A tyrosine on one of the target's helices is the most distinctive residue of this site, offering both a broad ring to lean against and a hydroxyl for hydrogen bonding. Around it lie leucines, threonines and a few polar and charged side chains. The target is a bacterial homocysteine desulfhydrase, possibly just one domain of it, and the binder is a 65-residue minibinder that meets it with two helices. None of these binders has been made or tested, so every structure and binding effect here is a prediction.

Target sequence: MNPTTDVFEQRVAQLEGGVGALAVSSGQAAITYSILNIAEAGDEIVSSTSLYGGTYNLFAHTLPKLGIHVRFVAPDDLEDFRRALTQRTKAIYVETIGNPKGDIPDLEAIADLAHEHGLPLIVDNTFATPYLCRPIEHGADIVIHSATKFIGGHGTSIGGVMVDSGKFNWT

Starting binder: SNMTKKEKIALAKREAKIRDRFQKVMSEEIEKNKDSMSPKERKEAVEFRLSVVADFNTAIKQILN

The predicted pose of the binder on its target:
Amino acid sequence: MNPTTDVFEQRVAQLEGGVGALAVSSGQAAITYSILNIAEAGDEIVSSTSLYGGTYNLFAHTLPKLGIHVRFVAPDDLEDFRRALTQRTKAIYVETIGNPKGDIPDLEAIADLAHEHGLPLIVDNTFATPYLCRPIEHGADIVIHSATKFIGGHGTSIGGVMVDSGKFNWT
Amino acid sequence: SNMTKKEKIALAKREAKIRDRFQKVMSEEIEKNKDSMSPKERKEAVEFRLSVVADFNTAIKQILN
């Protein structure tokens, strides 16, 4: 383990209010890693349609090759999220501020829905950053960052990170 | 808090299983589509596969440390 990486992980976890973080090679890899630890072939994810383009391609084209189906719903319609849930659903996924329109989903309402069904809420907070919004405070269980420029003094390219809230019962 | 050595090994084995399945599926997809992929598309697919495998390896090291 690289001691510099450990300090970075602790810093990001503190900024987001999580109990731990894992630095990864890219944001796309962080999302993939997180989903593969939750879902397997035959499982489903429910996701907002308001996504960064690379994330949309991952969900629409790559995950199905792994046997994971993604159901897309509009971020502003809680009942559409509810209707999309099936017995195969393993997580709900949103971005704090949706691409490209800048849509802002009601994280607390979506988190309540997810937890009502025993599901984790995964939130990509790259665009908002922990300075504008800390999704864990609104019920997010995993927070994803595709770029971490919000760490002061850092000017080089950054991979991804995932942050664990420590609040979800994974059993 | 602190996992036992046995628990760490079991978790690392679980992570390795997921990594190996991901690598197998993605490798088969790249081979299956090799004649329909541009050189750029193939390079991107290979790099993505390697990056996710590397992330699993990093997680396994962290679990066992």

Each design applies one or more swaps to the current lead, the best binder so far, and is compared with it. Swaps always refer to binder residues.

## Design 1: A54K

Alanine 54 sits on the binder's second helix and has no steady contact with the target. With lysine there, the modelled interaction gets stronger, and this becomes the current lead. The lysine makes no steady contact either, so the interface doesn't explain the gain. An indirect effect on the helix or on overall charge is possible.

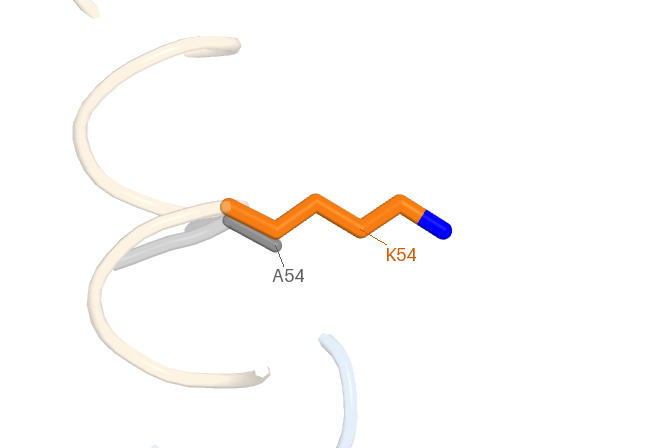
The A54K swap, with no target residue near enough to draw; close-ups show the old side chain in gray, the new in orange and target residues in blue. These views use one predicted model apiece and draw its polar contacts as dashes; the text follows the consensus of the predictions, so the two can differ.

## Design 2: F22R+F48H+V52S

F22, on the first helix, rests against the target's L36 and L66. On the second, F48 touches the target's Q28 and T32, and V52 touches A29 and T32. The predicted effect is strongly negative, and the binder can no longer be placed reliably. All three swaps trade a hydrophobic side chain for a more polar one, which probably undermines the nonpolar contact surface, though we can't apportion the blame.

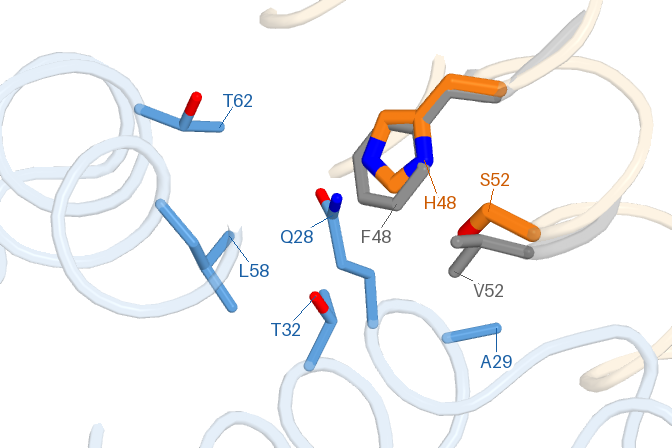
F48H and V52S, overlaid on the earlier pose, with target Q28, A29, T32, L58 and T62.

## Design 3: F22H

Here only the phenylalanine against the target's L36 and L66 changes. The modelled interaction gets much weaker, with no trustworthy binding arrangement. Histidine keeps a flat ring, but a smaller one whose nitrogens need hydrogen-bond partners. Leucines can't supply those, so the position seems to need hydrophobicity as well as shape.

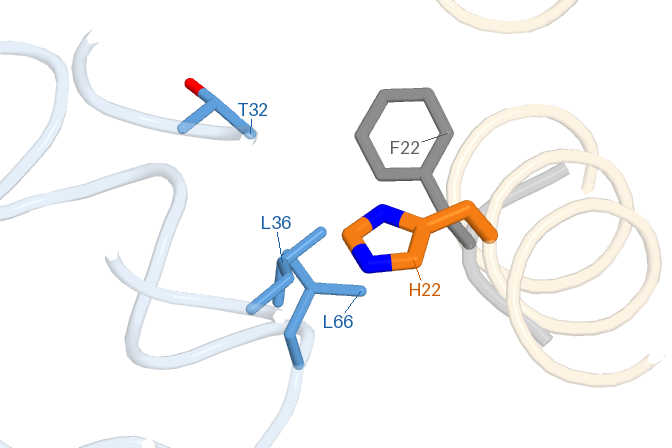
F22H, superimposed on the earlier pose, beside target T32, L36 and L66.

## Design 4: F22Y+E29Y+Q62A

Alongside F22 and its leucine contacts, this alters E29, which lies against the target's K65, and Q62, which touches the target's M1. Together they have a large negative predicted effect.

Both tyrosines keep their predecessors' partners, while A62 only grazes the target's L22. The binder's F48 picks up target A29, but its M26 loses target T62. A hydroxyl beside the leucines may be costly, as may losing the acid near K65, but the swaps can't be separated.

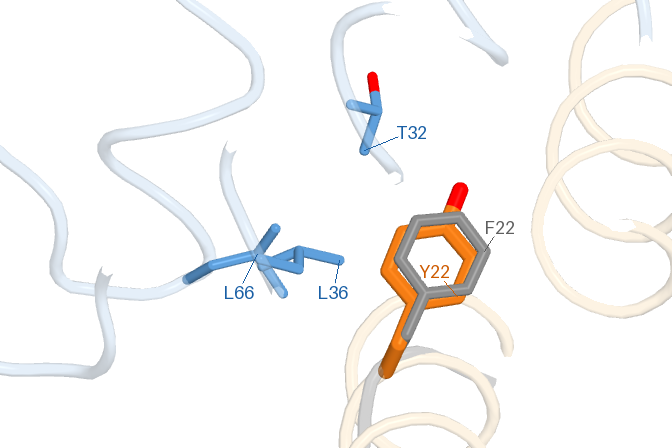
F22Y with target T32, L36 and L66.

## Design 5: V25Y

V25, a turn along the first helix from F22, touches the target's L66. Tyrosine makes the modelled interaction far weaker, and the binder's placement becomes uncertain. The likely problem is size: a space that suits a compact valine may not hold a long, rigid ring without pushing the helix away.

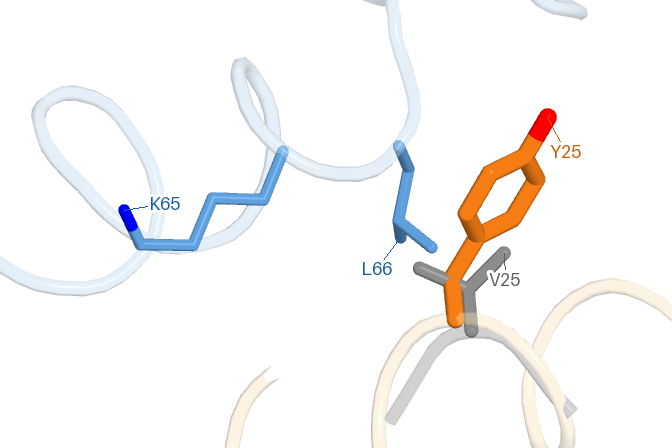
V25Y next to target K65 and L66.

## Design 6: R14H+D55F+Q62L

R14 hydrogen-bonds to both the side chain and the backbone of the target's N37. D55 does the same with the target's S25, while lying against it and V24, and Q62 touches the target's M1. The predicted effect is negative.

H14 has no steady partner, and L62 just brushes target L22. F55 spreads over the target's L22, V24, A29, A30 and Y33, the site's tyrosine. That added nonpolar contact apparently fails to repay the hydrogen bonds lost on both helices, although no single swap is isolated.

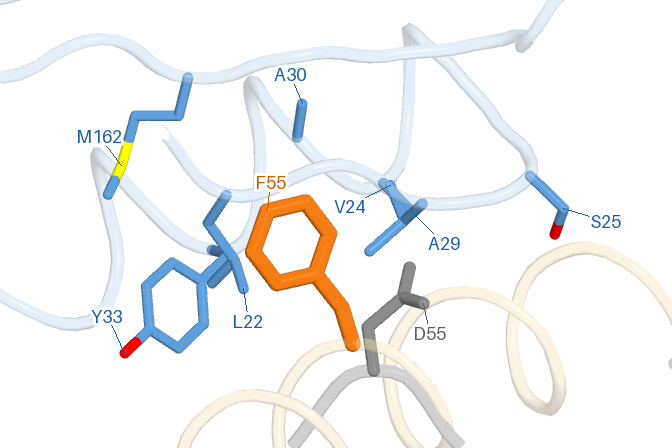
D55F among target L22, V24, S25, A29, A30, Y33 and M162.

## Design 7: R21W

R21, on the first helix, has no steady partner on the target. With tryptophan, the modelled interaction is essentially unchanged, and the swap isn't kept. The indole reaches the target's L36 and L66, a sensible chemical match, while the binder's D55 loses its close packing with target S25. Gain and loss may simply cancel.

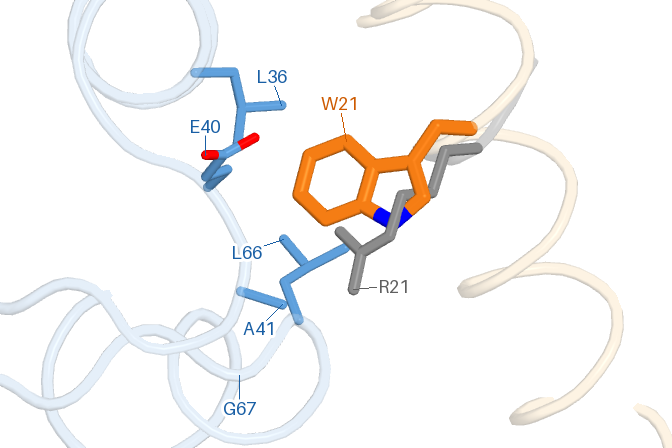
R21W with target L36, E40, A41, L66 and G67.

## Design 8: E15Q

E15, also on the first helix, hydrogen-bonds to the target's Y33. Replacing the acid with its amide weakens the modelled interaction. Q15 keeps the bond to Y33 and adds one to target N37. Elsewhere, the binder's E29 forms a salt bridge with target K65, and D55 sits less snugly against target S25. These contacts look mostly favorable and don't readily explain the decline.

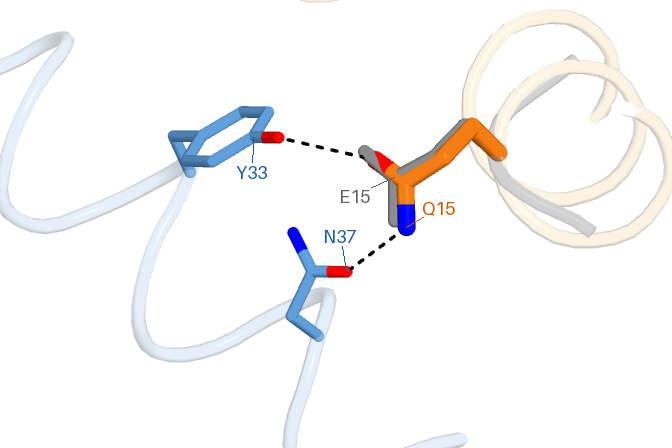
E15Q beside target Y33 and N37.

## Design 9: E29R

This reverses the charge of the residue lying against the target's K65. The predicted effect is negative, and the binder adopts a different pose. R29 now hydrogen-bonds to the backbone of the target's L36 and A39 and touches L36, E40 and L66. Plausibly the arginine is unwelcome beside the lysine and drawn toward acidic E40, favoring a poorer arrangement overall.

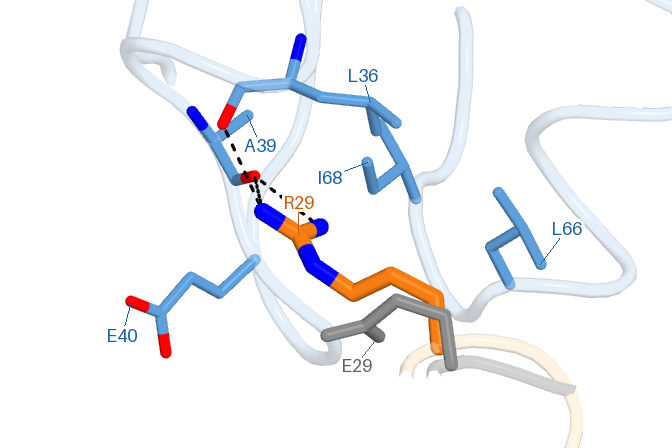
E29R, with the old binder laid onto the new pose, near target L36, A39, E40, L66 and I68.

## Design 10: I18E

I18 lies a turn before F22, against the target's L36 and N37. Glutamate leaves the modelled interaction much weaker. The new carboxylate sits close to the target's E40, so a hydrophobic contact has probably been traded for repulsion.

The binder's R14 also abandons target N37 for the L36 backbone and a salt bridge with E40, and the binder's E29 pairs with target K65. Those new links evidently don't compensate.

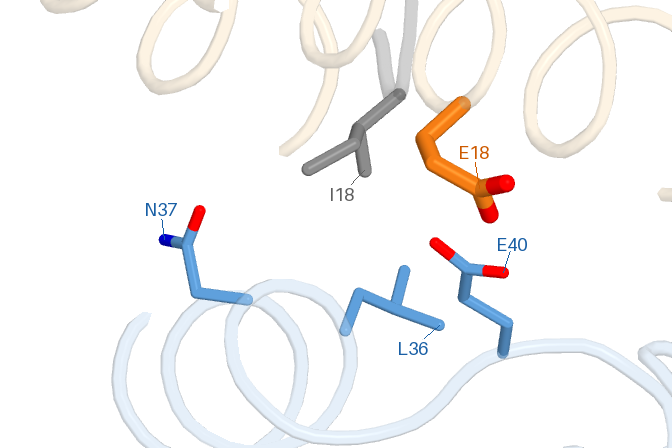
I18E with target L36, N37 and E40.

## Design 11: M26V

M26 reaches from the first helix to the target's T62. Shortening it to valine has a sharply negative predicted effect. V26 makes no steady contact, although the binder's F22 now touches target T32. Valine is still hydrophobic, so what's missing is probably methionine's reach and flexibility. Its branched shape is also less comfortable in a helix.

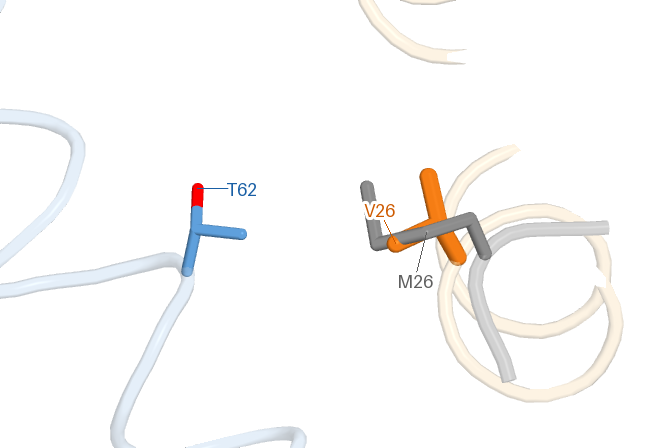
M26V and target T62.

## Design 12: E15Q+R21W+E29D

All three positions are on the first helix: E15 bonds to the target's Y33, R21 has no steady partner, and E29 lies against the target's K65. The modelled interaction gets stronger, and this design becomes the current lead, with A54K retained.

Q15 hydrogen-bonds to the target's Y33 and N37, W21 covers L36, E40 and L66, and D29 both touches K65 and forms a salt bridge with it. The binder's D55 also keeps its packing with target S25, which it lost with either E15Q or R21W alone.

Since those swaps were individually negative and neutral, it's tempting to credit E29D, whose shorter side chain may position the charge better. But it is never tried alone, and the gain could depend on the combination.

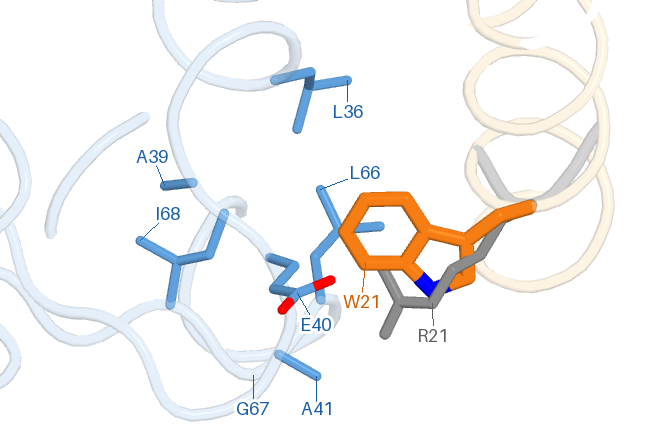
R21W with target L36, A39, E40, A41, L66, G67 and I68.

## Design 13: R14A+V25N+F48Y

In the current lead, R14 bonds to the target's N37, V25 touches L66, and F48 lies against Q28 and T32. The predicted effect is heavily negative, and no dependable docking emerges. Alanine can't make arginine's hydrogen bonds, asparagine brings an amide to a leucine, and tyrosine adds a hydroxyl that needs room. Any of these could contribute.

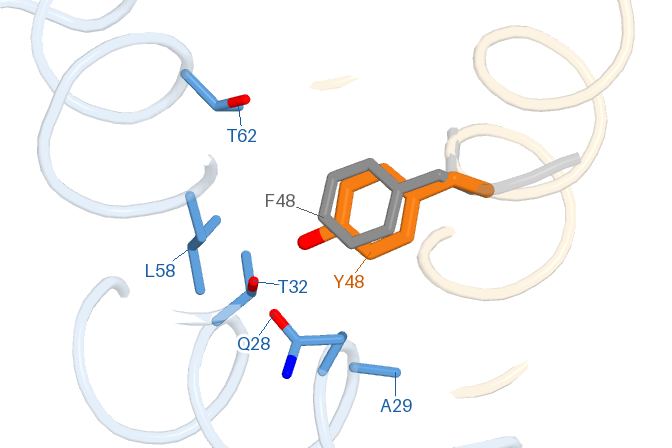
F48Y, overlaid on the earlier pose, with target Q28, A29, T32, L58 and T62.

## Design 14: F22E

F22 still lies against the target's L36 and L66, now with W21 beside it. With glutamate, the modelled interaction weakens drastically and the binder has no well-defined position. Burying a charge against leucines is expensive, and the tryptophan evidently can't cover for the missing ring. As with histidine, added polarity here is the likely culprit.

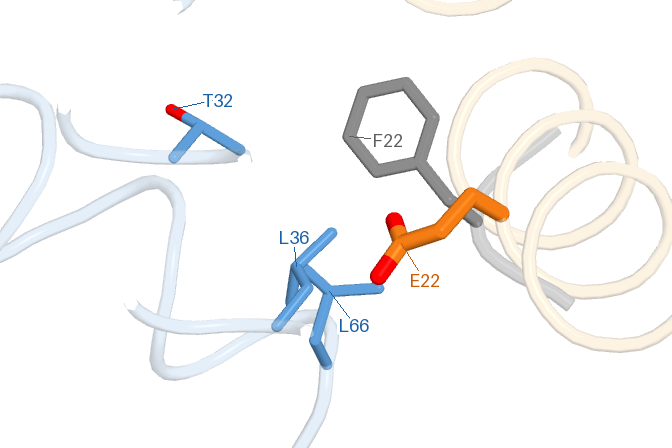
F22E, superimposed on the earlier pose, beside target T32, L36 and L66.

## Design 15: Q15F+M26Y+S51T

Q15 bonds to the target's Y33 and N37, and M26 touches T62. S51, on the second helix, has a backbone hydrogen bond with the target's S25. The combination is strongly negative in its predicted effect, leaving the binding arrangement unresolved. Phenylalanine can't replace glutamine's hydrogen bonds, and tyrosine may be too rigid for methionine's space. Threonine looks milder, but its share is unknown.

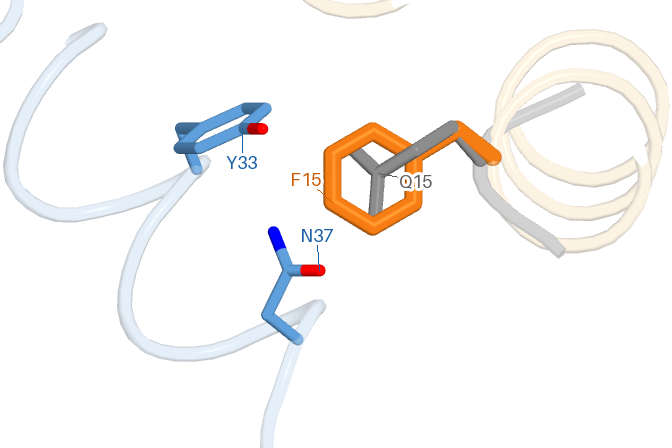
Q15F, laid onto the earlier pose, with target Y33 and N37.

## Design 16: D29E+A59N+N65D

D29 forms the salt bridge with the target's K65, A59 sits against the target's Y33, and the binder's terminal N65 only skims target M1. The modelled interaction comes out far weaker.

E29 still touches K65 but loses the salt bridge. N59 stays against Y33 and adds a hydrogen bond to it, D65 remains marginal, and the binder's Q62 gains contact with target M1. The lost ion pair may matter, or asparagine may crowd a spot suited to alanine. This design can't distinguish the two.

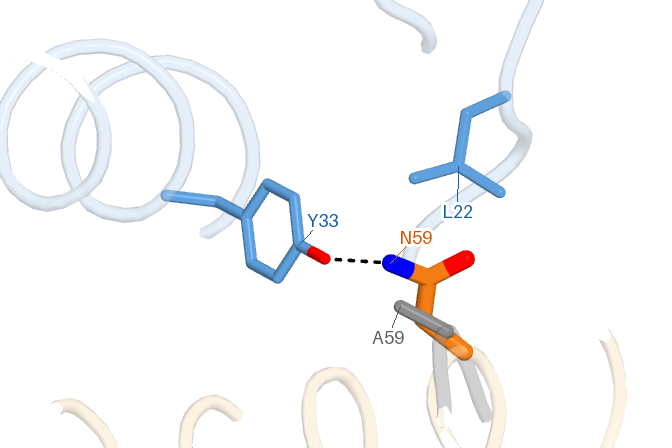
A59N with target L22 and Y33.

## Design 17: S51H

S51 meets the target's S25 through a backbone hydrogen bond. The predicted effect of histidine is about neutral, so the current lead stays. H51 keeps that bond and leans against S25, while the binder's F48 gains contact with target T62. A bond made through the backbone needn't depend on the side chain, which may explain the tolerance.

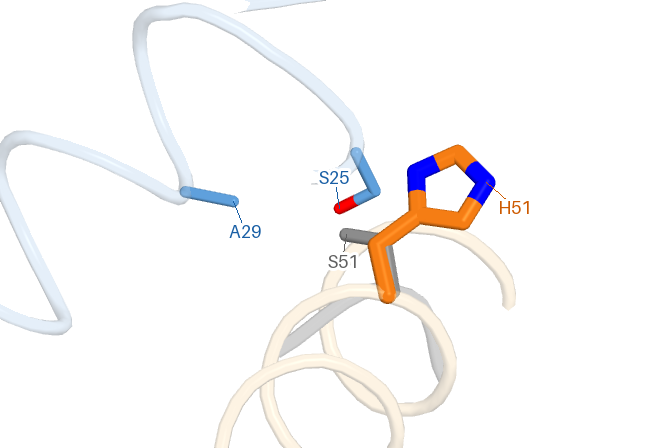
S51H beside target S25 and A29.

## What the predictions favor

The best binder is design 12, carrying E15Q+R21W+E29D+A54K. Its modelled interaction is much stronger than the starting binder's, and its interface is predicted with confidence.

Final binder: SNMTKKEKIALAKRQAKIRDWFQKVMSEDIEKNKDSMSPKERKEAVEFRLSVVKDFNTAIKQILN

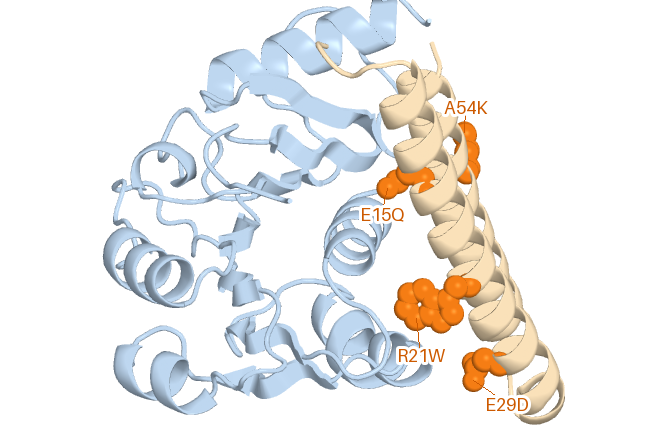
The final complex, with the target in pale blue, the binder in pale orange and side chains that differ from the start as orange spheres.

Above all, the predictions favor a well-fitted hydrophobic stripe on the binder's first helix, facing the target's L36, L66 and T62. That means isoleucine at 18, phenylalanine at 22, a compact valine at 25 and a long, flexible methionine at 26. A single swap at any of these is enough to weaken the modelled interaction greatly.

Around that stripe, they favor glutamine at 15 for the target's Y33 and N37, tryptophan at 21 over the leucines, and aspartate at 29 for K65, taken as a set. R14 and D55 supply hydrogen bonds to the target's N37 and S25, and F48, V52, F56 and A59 line the target helix running from Q28 to L36. These look worth keeping, though none is changed alone and F56 is never changed. Binder position 51 tolerates histidine, and lysine is favored at 54 without a visible contact.

The models argue against polar or charged side chains at binder position 22, an acid at 18 near the target's E40, a bulky ring at 25, a short side chain at 26 and a positive charge at 29. Extra contacts alone are a poor guide, since several designs gain them with no rise in predicted binding.